Nanobody mutations at the surface of YafP

The site on the putative N-acetyltransferase YafP posed a problem of mixed chemistry. Aromatic and aliphatic side chains lay among aspartates, arginines and exposed backbone, so a binder had to cover greasy surface without leaving charged or polar groups short of partners. Nothing here was measured: every structure and outcome was computed.

Target sequence: MATVSIRPLSAEDGETAAHIFFDAVHQGAAEFYSIEQRIAWAGSAPNPSGWQIRLCGVSGFAADIDGEMVGFMTLDSDGYIDLAFVRTDASGKGIGQRLYKMIEAQAIQNKTPKLTTHASKKAKPFFERMGWCVDQEQVVTRKGVSLTNFKMFKLLDPNS

Starting nanobody (VHH): QLQLVESGGGLVQAGGSLRLSCTASGSVLQMGWFRQGPGKEREFVAVISWSTGATYYVDSVKGRFTISRDNAKNTLYLQMNSLKSEDTAVYYCAAYTKNALYELYWGKGTRVTVSS

Here is the predicted structure of the unmutated complex.
Amino acid sequence: MATVSIRPLSAEDGETAAHIFFDAVHQGAAEFYSIEQRIAWAGSAPNPSGWQIRLCGVSGFAADIDGEMVGFMTLDSDGYIDLAFVRTDASGKGIGQRLYKMIEAQAIQNKTPKLTTHASKKAKPFFERMGWCVDQEQVVTRKGVSLTNFKMFKLLDPNS
Amino acid sequence: QLQLVESGGGLVQAGGSLRLSCTASGSVLQMGWFRQGPGKEREFVAVISWSTGATYYVDSVKGRFTISRDNAKNTLYLQMNSLKSEDTAVYYCAAYTKNALYELYWGKGTRVTVSS
């Protein structure tokens, strides 16, 4: 029987996080972004060593299925969600929502009044289902390649 | 665009100390230092999380270098002690920022020369 568990994310998860990110962009976002856009975003290959650096000092949660990490989400101390990714073969199993609920609960416990993120076209519907609003649609350009994403926010109930 | 401006490089004798600074023009998530010695590839030196202050160093500088930040001045520091000739390099400030591209931004570099 497959067992889903949620645990704290650590910098030691960097190798697996790199592969999840690469998969989520190249496979998971393929209907929203061209191959050129996905390469500009996530590169042509996973970068495991860079992700140990990327996860230095981050707070967040990882989701495991049968002991294997399949997704993760981060929360900065000012309420910014920097990273939110689920491996595509684990999508549709409520993993993203489980991770998000842990993030929201932590933010409420920390008395954070507002959550923010920069959501991709793929992630935007997910955050909308979690009660977030779009603040601004924007275009981000890297190496001459432009990608549309969305500044999004959710105000938190201080009495939860 | 995020701008990173380094300063503090120079000539120093072996065993000496030097402090590098890097000021960022906007919000950052992590900042760190890389270096490139003569004829070598750019290598990681140290990184600090902007919000928590957590740090990570390459083994060759542990105990000799200290990375720190001043959030009020939006400035990163590298205190380099017990310098060796192999520390001679161009030192680059680097930062991740709040955007969905996960792009590492780079400064122009500041040169450190350690003489015997």

Residues are numbered sequentially along each chain, not by an antibody scheme. Each mutant was made from, and compared with, the best design up to that point, called the baseline.

Q30D+Y96D, in the binder's CDR1 and CDR3 loops, came out far behind the starting design in the prediction. Q30 had hydrogen-bonded to target R54, and Y96 had rested against the same arginine. Aspartates might seem natural partners for it, but they have less reach, offer no flat ring and are costly to take out of water. The mutant could not be placed reliably on the target, so these explanations remained inferences, and neither mutation could be blamed alone.

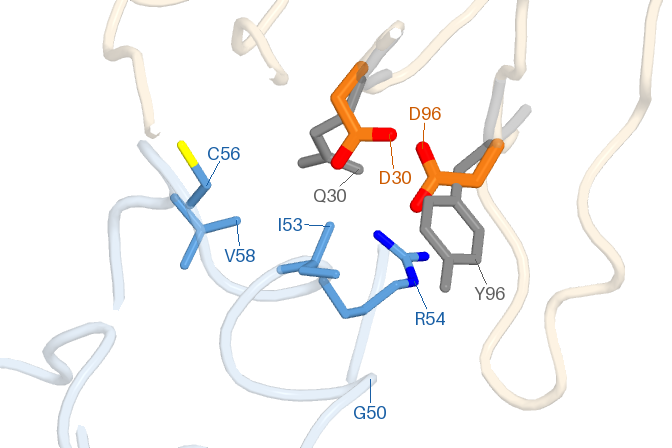
Q30D+Y96D laid onto the baseline pose near target I53, R54 and C56, with old side chains in gray, new ones in orange and target residues in blue. Dashes in these pictures mark polar contacts in a single prediction; the text goes by what most predictions agree on, which may be fewer bonds.

A100I, in CDR3, reduced predicted binding. A100 had used its backbone to hydrogen-bond with target W41. Isoleucine has the same backbone groups, but its branched side chain may have crowded the loop out of position. No dependable model of the complex emerged to confirm this.

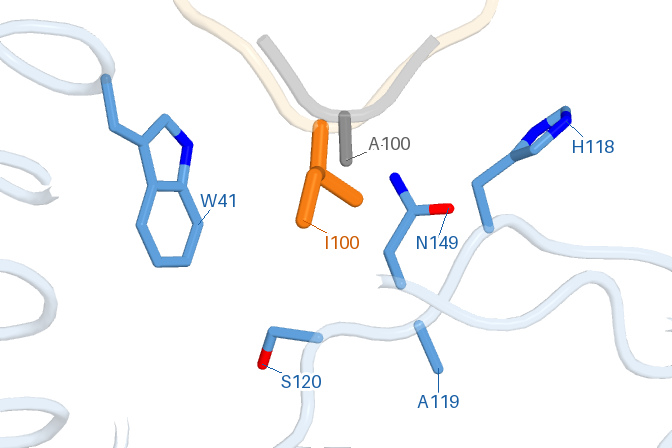
A100I beside target W41, H118 and N149.

With L29F in CDR1, the design fell behind in the prediction. The leucine had lain against target Y80 and D82, whereas the mutant's binding geometry was uncertain. Phenylalanine kept the position hydrophobic, which suggested that the difficulty lay in the size or shape of its rigid ring.

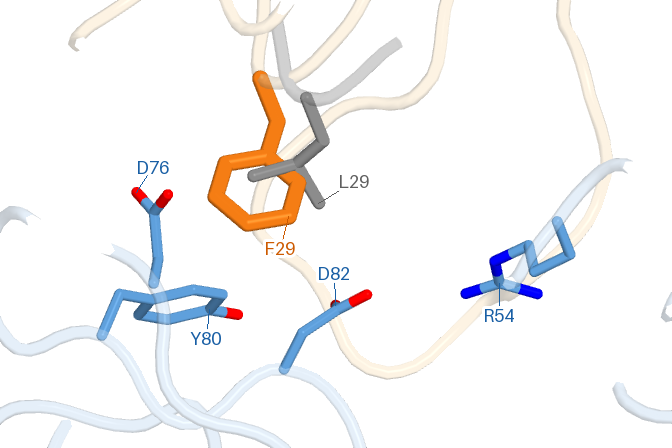
L29F among target R54, D76, Y80 and D82.

S49D+L101V, spanning CDR2 and CDR3, greatly reduced predicted binding. S49 had sat against target G57, while L101 had nestled among target W41, V140, R142 and L147. The shorter valine may have underfilled that largely hydrophobic patch, and the aspartate brought negative charge toward a site that already carried several acids. The mutant had no trustworthy placement, and the two effects could not be separated.

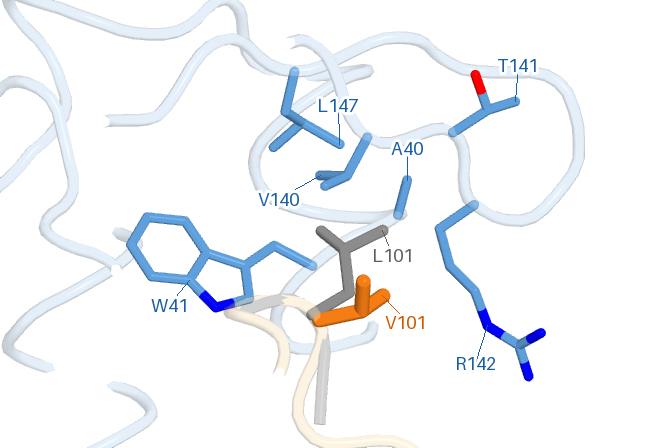
L101V with target W41, V140, R142 and L147.

Predicted binding was reduced by Y56F+N99P, which changed a residue just past CDR2 and another in CDR3. Binder Y56 had only grazed target C56, as had N99 with target Y80, and the new complex was too uncertain to interpret. The contacts therefore did not explain the loss. Proline's restriction of the loop backbone was one possible cause, and removal of the tyrosine hydroxyl another.

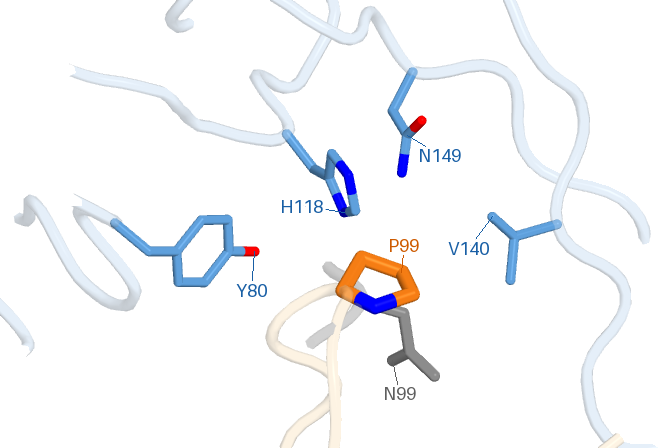
N99P near target Y80, H118, V140 and N149.

The CDR2 mutant S51K+A54G came out behind in the prediction. S51 had formed a hydrogen bond with target D76, and binder A54 had lightly brushed target C56 and G57. Lysine can pair with aspartate, but no reliable structure supported such a pairing here. It may have been too long for a spot that suited serine, or the glycine may have loosened the loop.

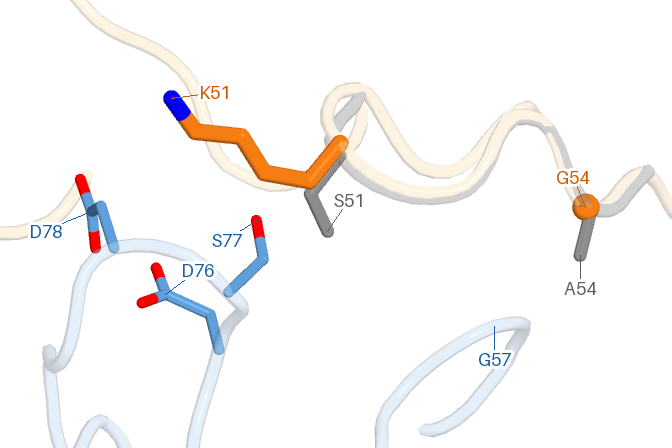
S51K+A54G alongside target G57, D76, S77 and D78.

S51R+Y102D trailed the baseline in the prediction. Besides replacing the serine bonded to target D76, it removed a CDR3 tyrosine that had fitted among target F21, W41, D82, L83 and F85 and hydrogen-bonded to the D82 backbone. A small anion seemed ill suited to that mostly nonpolar pocket. The mutant's position on the target was unresolved, however, and the bulky arginine could also have contributed.

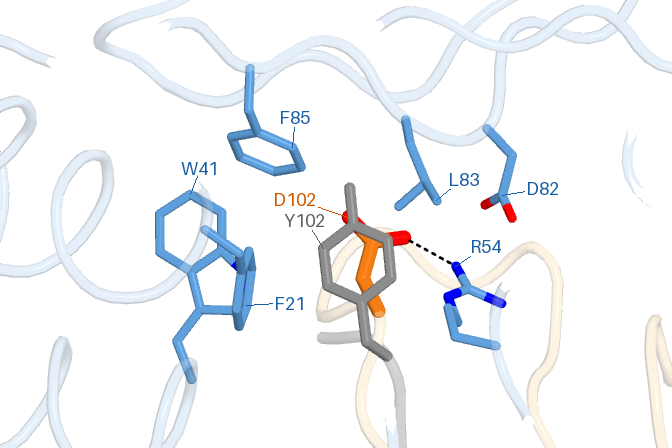
Y102D with target F21, W41, D82, L83 and F85.

For K98V+E103Q, both in CDR3, predicted binding was sharply reduced. K98 had made a salt bridge with target D78 and leaned on target Y80, while E103 had lain against target R142 in another salt bridge. Neutral replacements could keep neither ion pair, and no credible bound arrangement was found. This mutant alone did not show which change mattered.

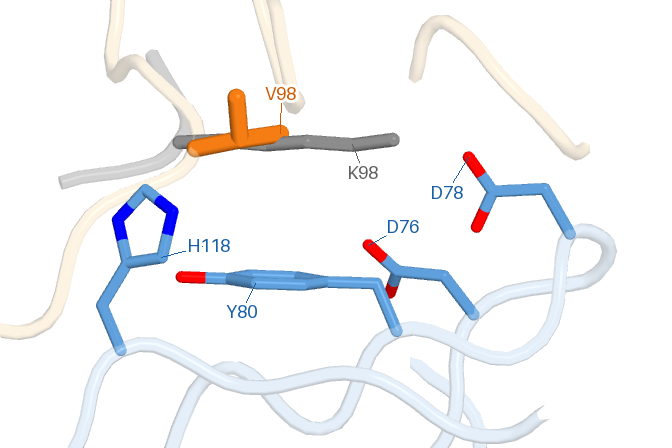
K98V near target D76, D78 and Y80.

S49Y+K98R left predicted binding essentially unchanged. Where S49 had touched target G57, Y49 lay against target V58 and D76 and hydrogen-bonded to the latter. R98 kept the lysine's interactions with target D78 and Y80 and added a salt bridge to D76. Elsewhere, binder Y56 settled against target C56 and binder E103 paired with target K143, but binder S51 lost its bond to D76. The new interactions may largely have substituted for old ones, and the starting design remained the baseline.

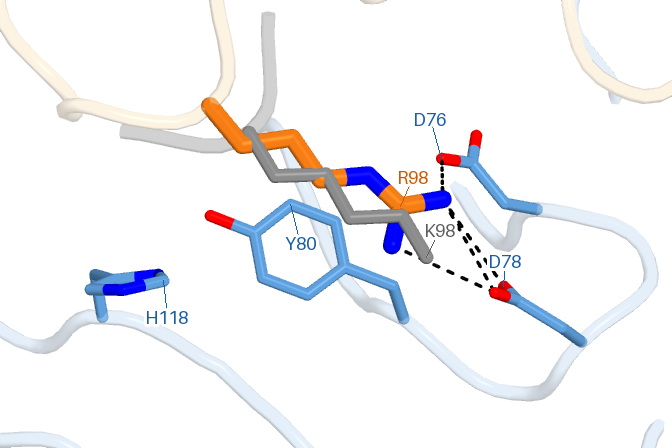
K98R near target D76, D78 and Y80.

L29G+A100S put the design behind in the prediction. Glycine removed the side chain that had met target Y80 and D82 and probably made CDR1 more flexible. Serine added a hydroxyl at the residue whose backbone had bonded to target W41. Either could have been costly, but the modelled complex was too doubtful to tell.

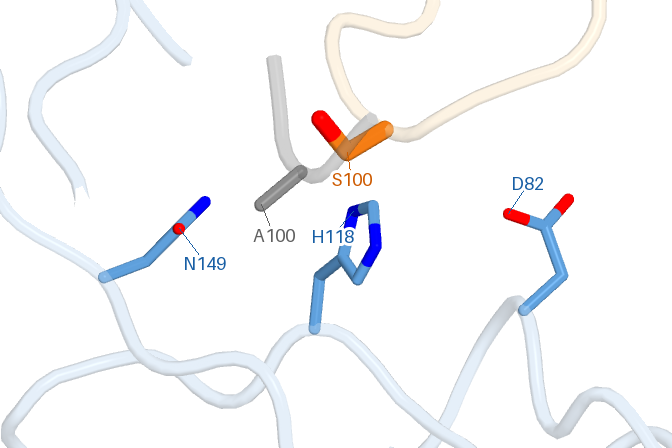
A100S beside target D82, H118 and N149.

Q30M+Y96E came out far behind in the prediction. Methionine could not reproduce the glutamine's hydrogen bond to target R54, and glutamate lacked the ring that had covered that arginine. No new contacts could be assigned with confidence. As with Q30D+Y96D, offering R54 an acidic partner apparently failed to make up for what was removed.

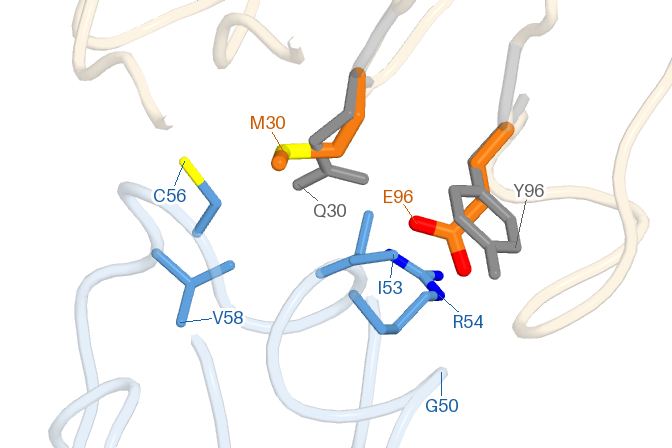
Q30M+Y96E laid onto the baseline pose near target I53, R54 and C56.

Predicted binding was strongly reduced by L29D. The mutation put a carboxylate where leucine had contacted target Y80 and D82, with target D76 also nearby. Repulsion on top of lost nonpolar contact was a plausible reason why it fared worse than L29F, although the mutant gave no firm structure to inspect.

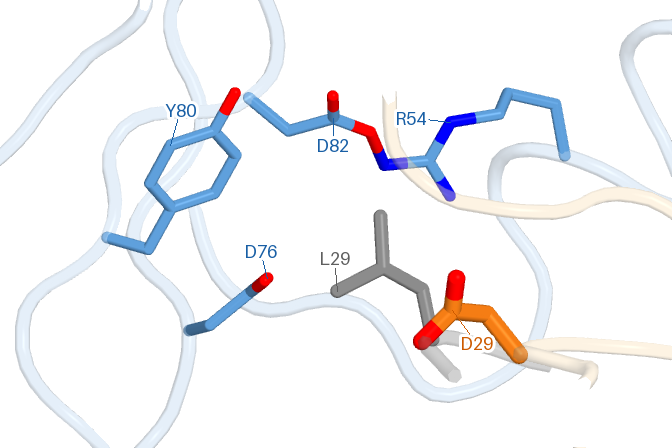
L29D among target R54, D76, Y80 and D82.

E103Q on its own greatly improved predicted binding and became the new baseline. The salt bridge to target R142 disappeared, leaving Q103 in only glancing contact with it, while binder Q30 gained hydrogen bonds to the backbone of target I53 and C56. The ion pair may not have repaid the cost of desolvating the glutamate, or its removal may have let the nanobody seat better. In hindsight, this pointed to K98V as the damaging part of K98V+E103Q.

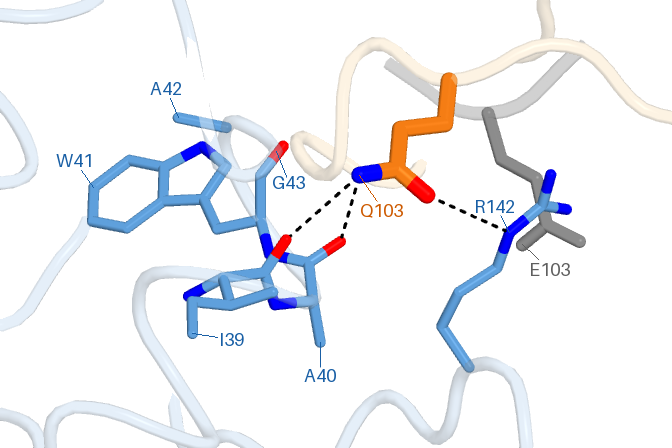
E103Q with target A40, W41, A42 and R142.

Q30N+Y102H, added to E103Q, came out far ahead in the prediction, and both mutations were carried forward. The shorter N30 kept the hydrogen bonds to the backbone of target I53 and C56 but gave up contact with target R54. H102 stayed against target F21, W41, L83 and F85, retained the bond to the D82 backbone, and added hydrogen bonds to W41 and, through its own backbone, to R54. A smaller ring with polar nitrogens may have suited this pocket better, though neither mutation was tested alone. The wider interface also shifted: binder framework residue F34 met target G50, binder F44 moved from target I53 to G50 and Q52, and binder L29 drew away from target Y80 and D82.

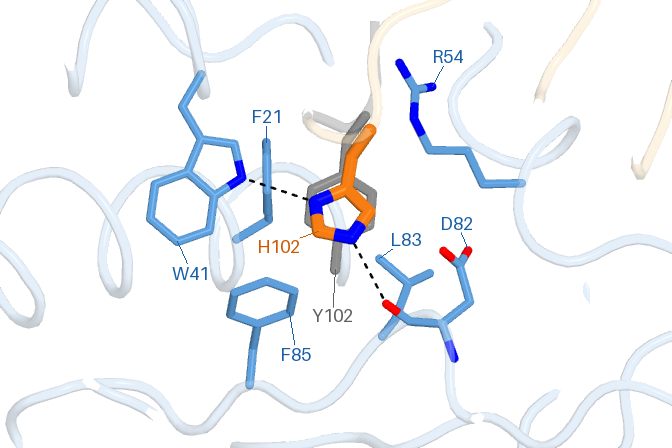
Y102H among target F21, W41, R54, D82, L83 and F85.

On this baseline, L29R greatly reduced predicted binding. L29 had by then only skimmed target D76 and D82, whereas R29 formed salt bridges with both. Binder F34 gained contact with target S49 and I53, but binder F44 lost target G50 and binder Y56 lost target A11. The contacts did not readily explain so large a drop. Confining and desolvating a long, charged side chain may have cost more than the salt bridges returned.

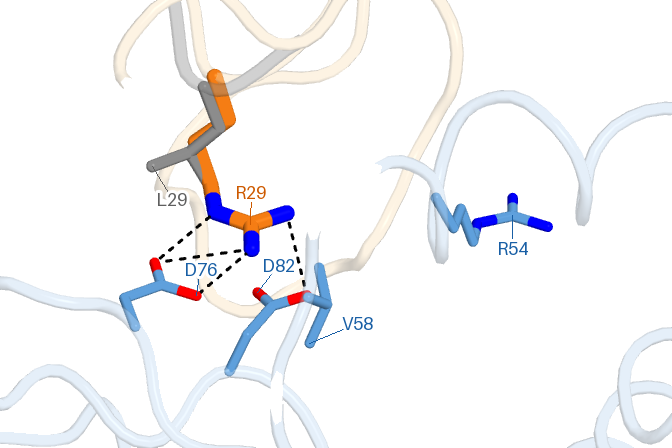
L29R near target R54, V58, D76 and D82.

S49K+Y96D fell far behind the baseline in the prediction. S49 had rested on target C56, and K49 met target G57 instead. Y96 had lain against target R54 and D82 and hydrogen-bonded to D82, whereas D96 touched target I53 and brought its negative charge close to that of D82. Among other rearrangements, binder N30 lost its bond to the backbone of target C56. Replacing a hydrogen bond with repulsion was a likely cause, consistent with the earlier mutants carrying an acid at position 96, but each of them included a second mutation.

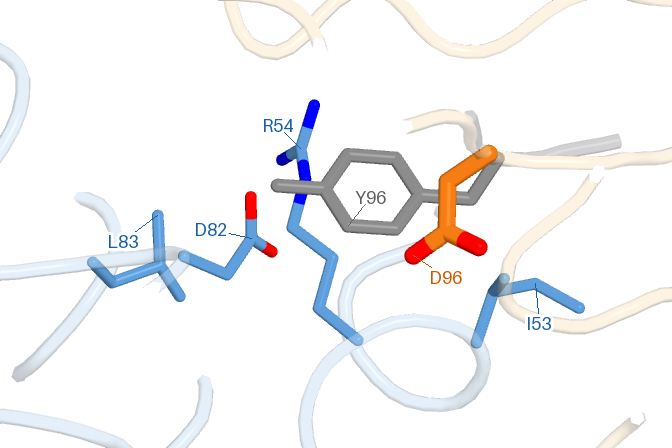
Y96D with target I53, R54, D82 and L83.

The best design overall was Q30N+Y102H+E103Q, which came out far ahead of the starting nanobody in the prediction and had a confidently modelled interface.

Final sequence: QLQLVESGGGLVQAGGSLRLSCTASGSVLNMGWFRQGPGKEREFVAVISWSTGATYYVDSVKGRFTISRDNAKNTLYLQMNSLKSEDTAVYYCAAYTKNALHQLYWGKGTRVTVSS

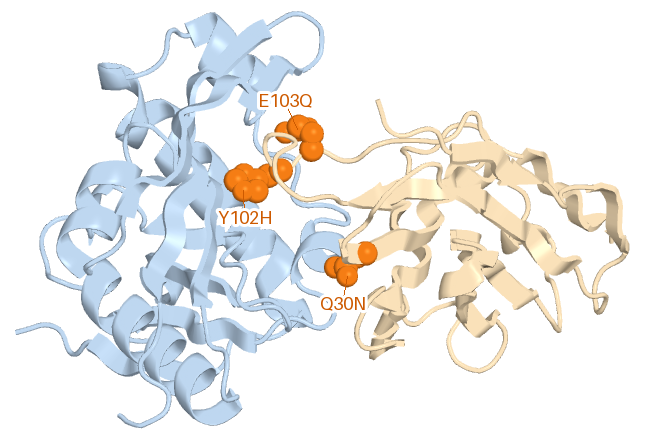
The whole final complex, with the target in pale blue, the binder in pale orange and the side chains of Q30N+Y102H+E103Q as orange spheres.

Taken together, the predictions favored an interface carried mainly by CDR3. The preferred binder had a ring capable of hydrogen bonding at 102 for the target's F21, W41, L83 and F85 pocket, leucine at 101 for the patch around target V140 and L147, and tyrosine at 96 against target R54 and D82. It kept a positive side chain at 98 facing target D78, with arginine tolerated alongside S49Y, and had neutral glutamine in place of glutamate at 103. Support came from an amide at binder position 30 bonding to the target backbone, best as asparagine combined with H102, and from framework residues F34, F44 and V47 covering the target stretch from G50 to C56.

The predictions disfavored replacing binder L29 with an aromatic or charged residue, and putting isoleucine at 100. On the weaker evidence of double mutants, they also went against acids at 49, 96 or 102, long cations at 51, proline at 99 and valine at 101. Well-fitted side chains and neutral hydrogen bonds were generally favored over added charge, even where the target offered an opposite charge nearby.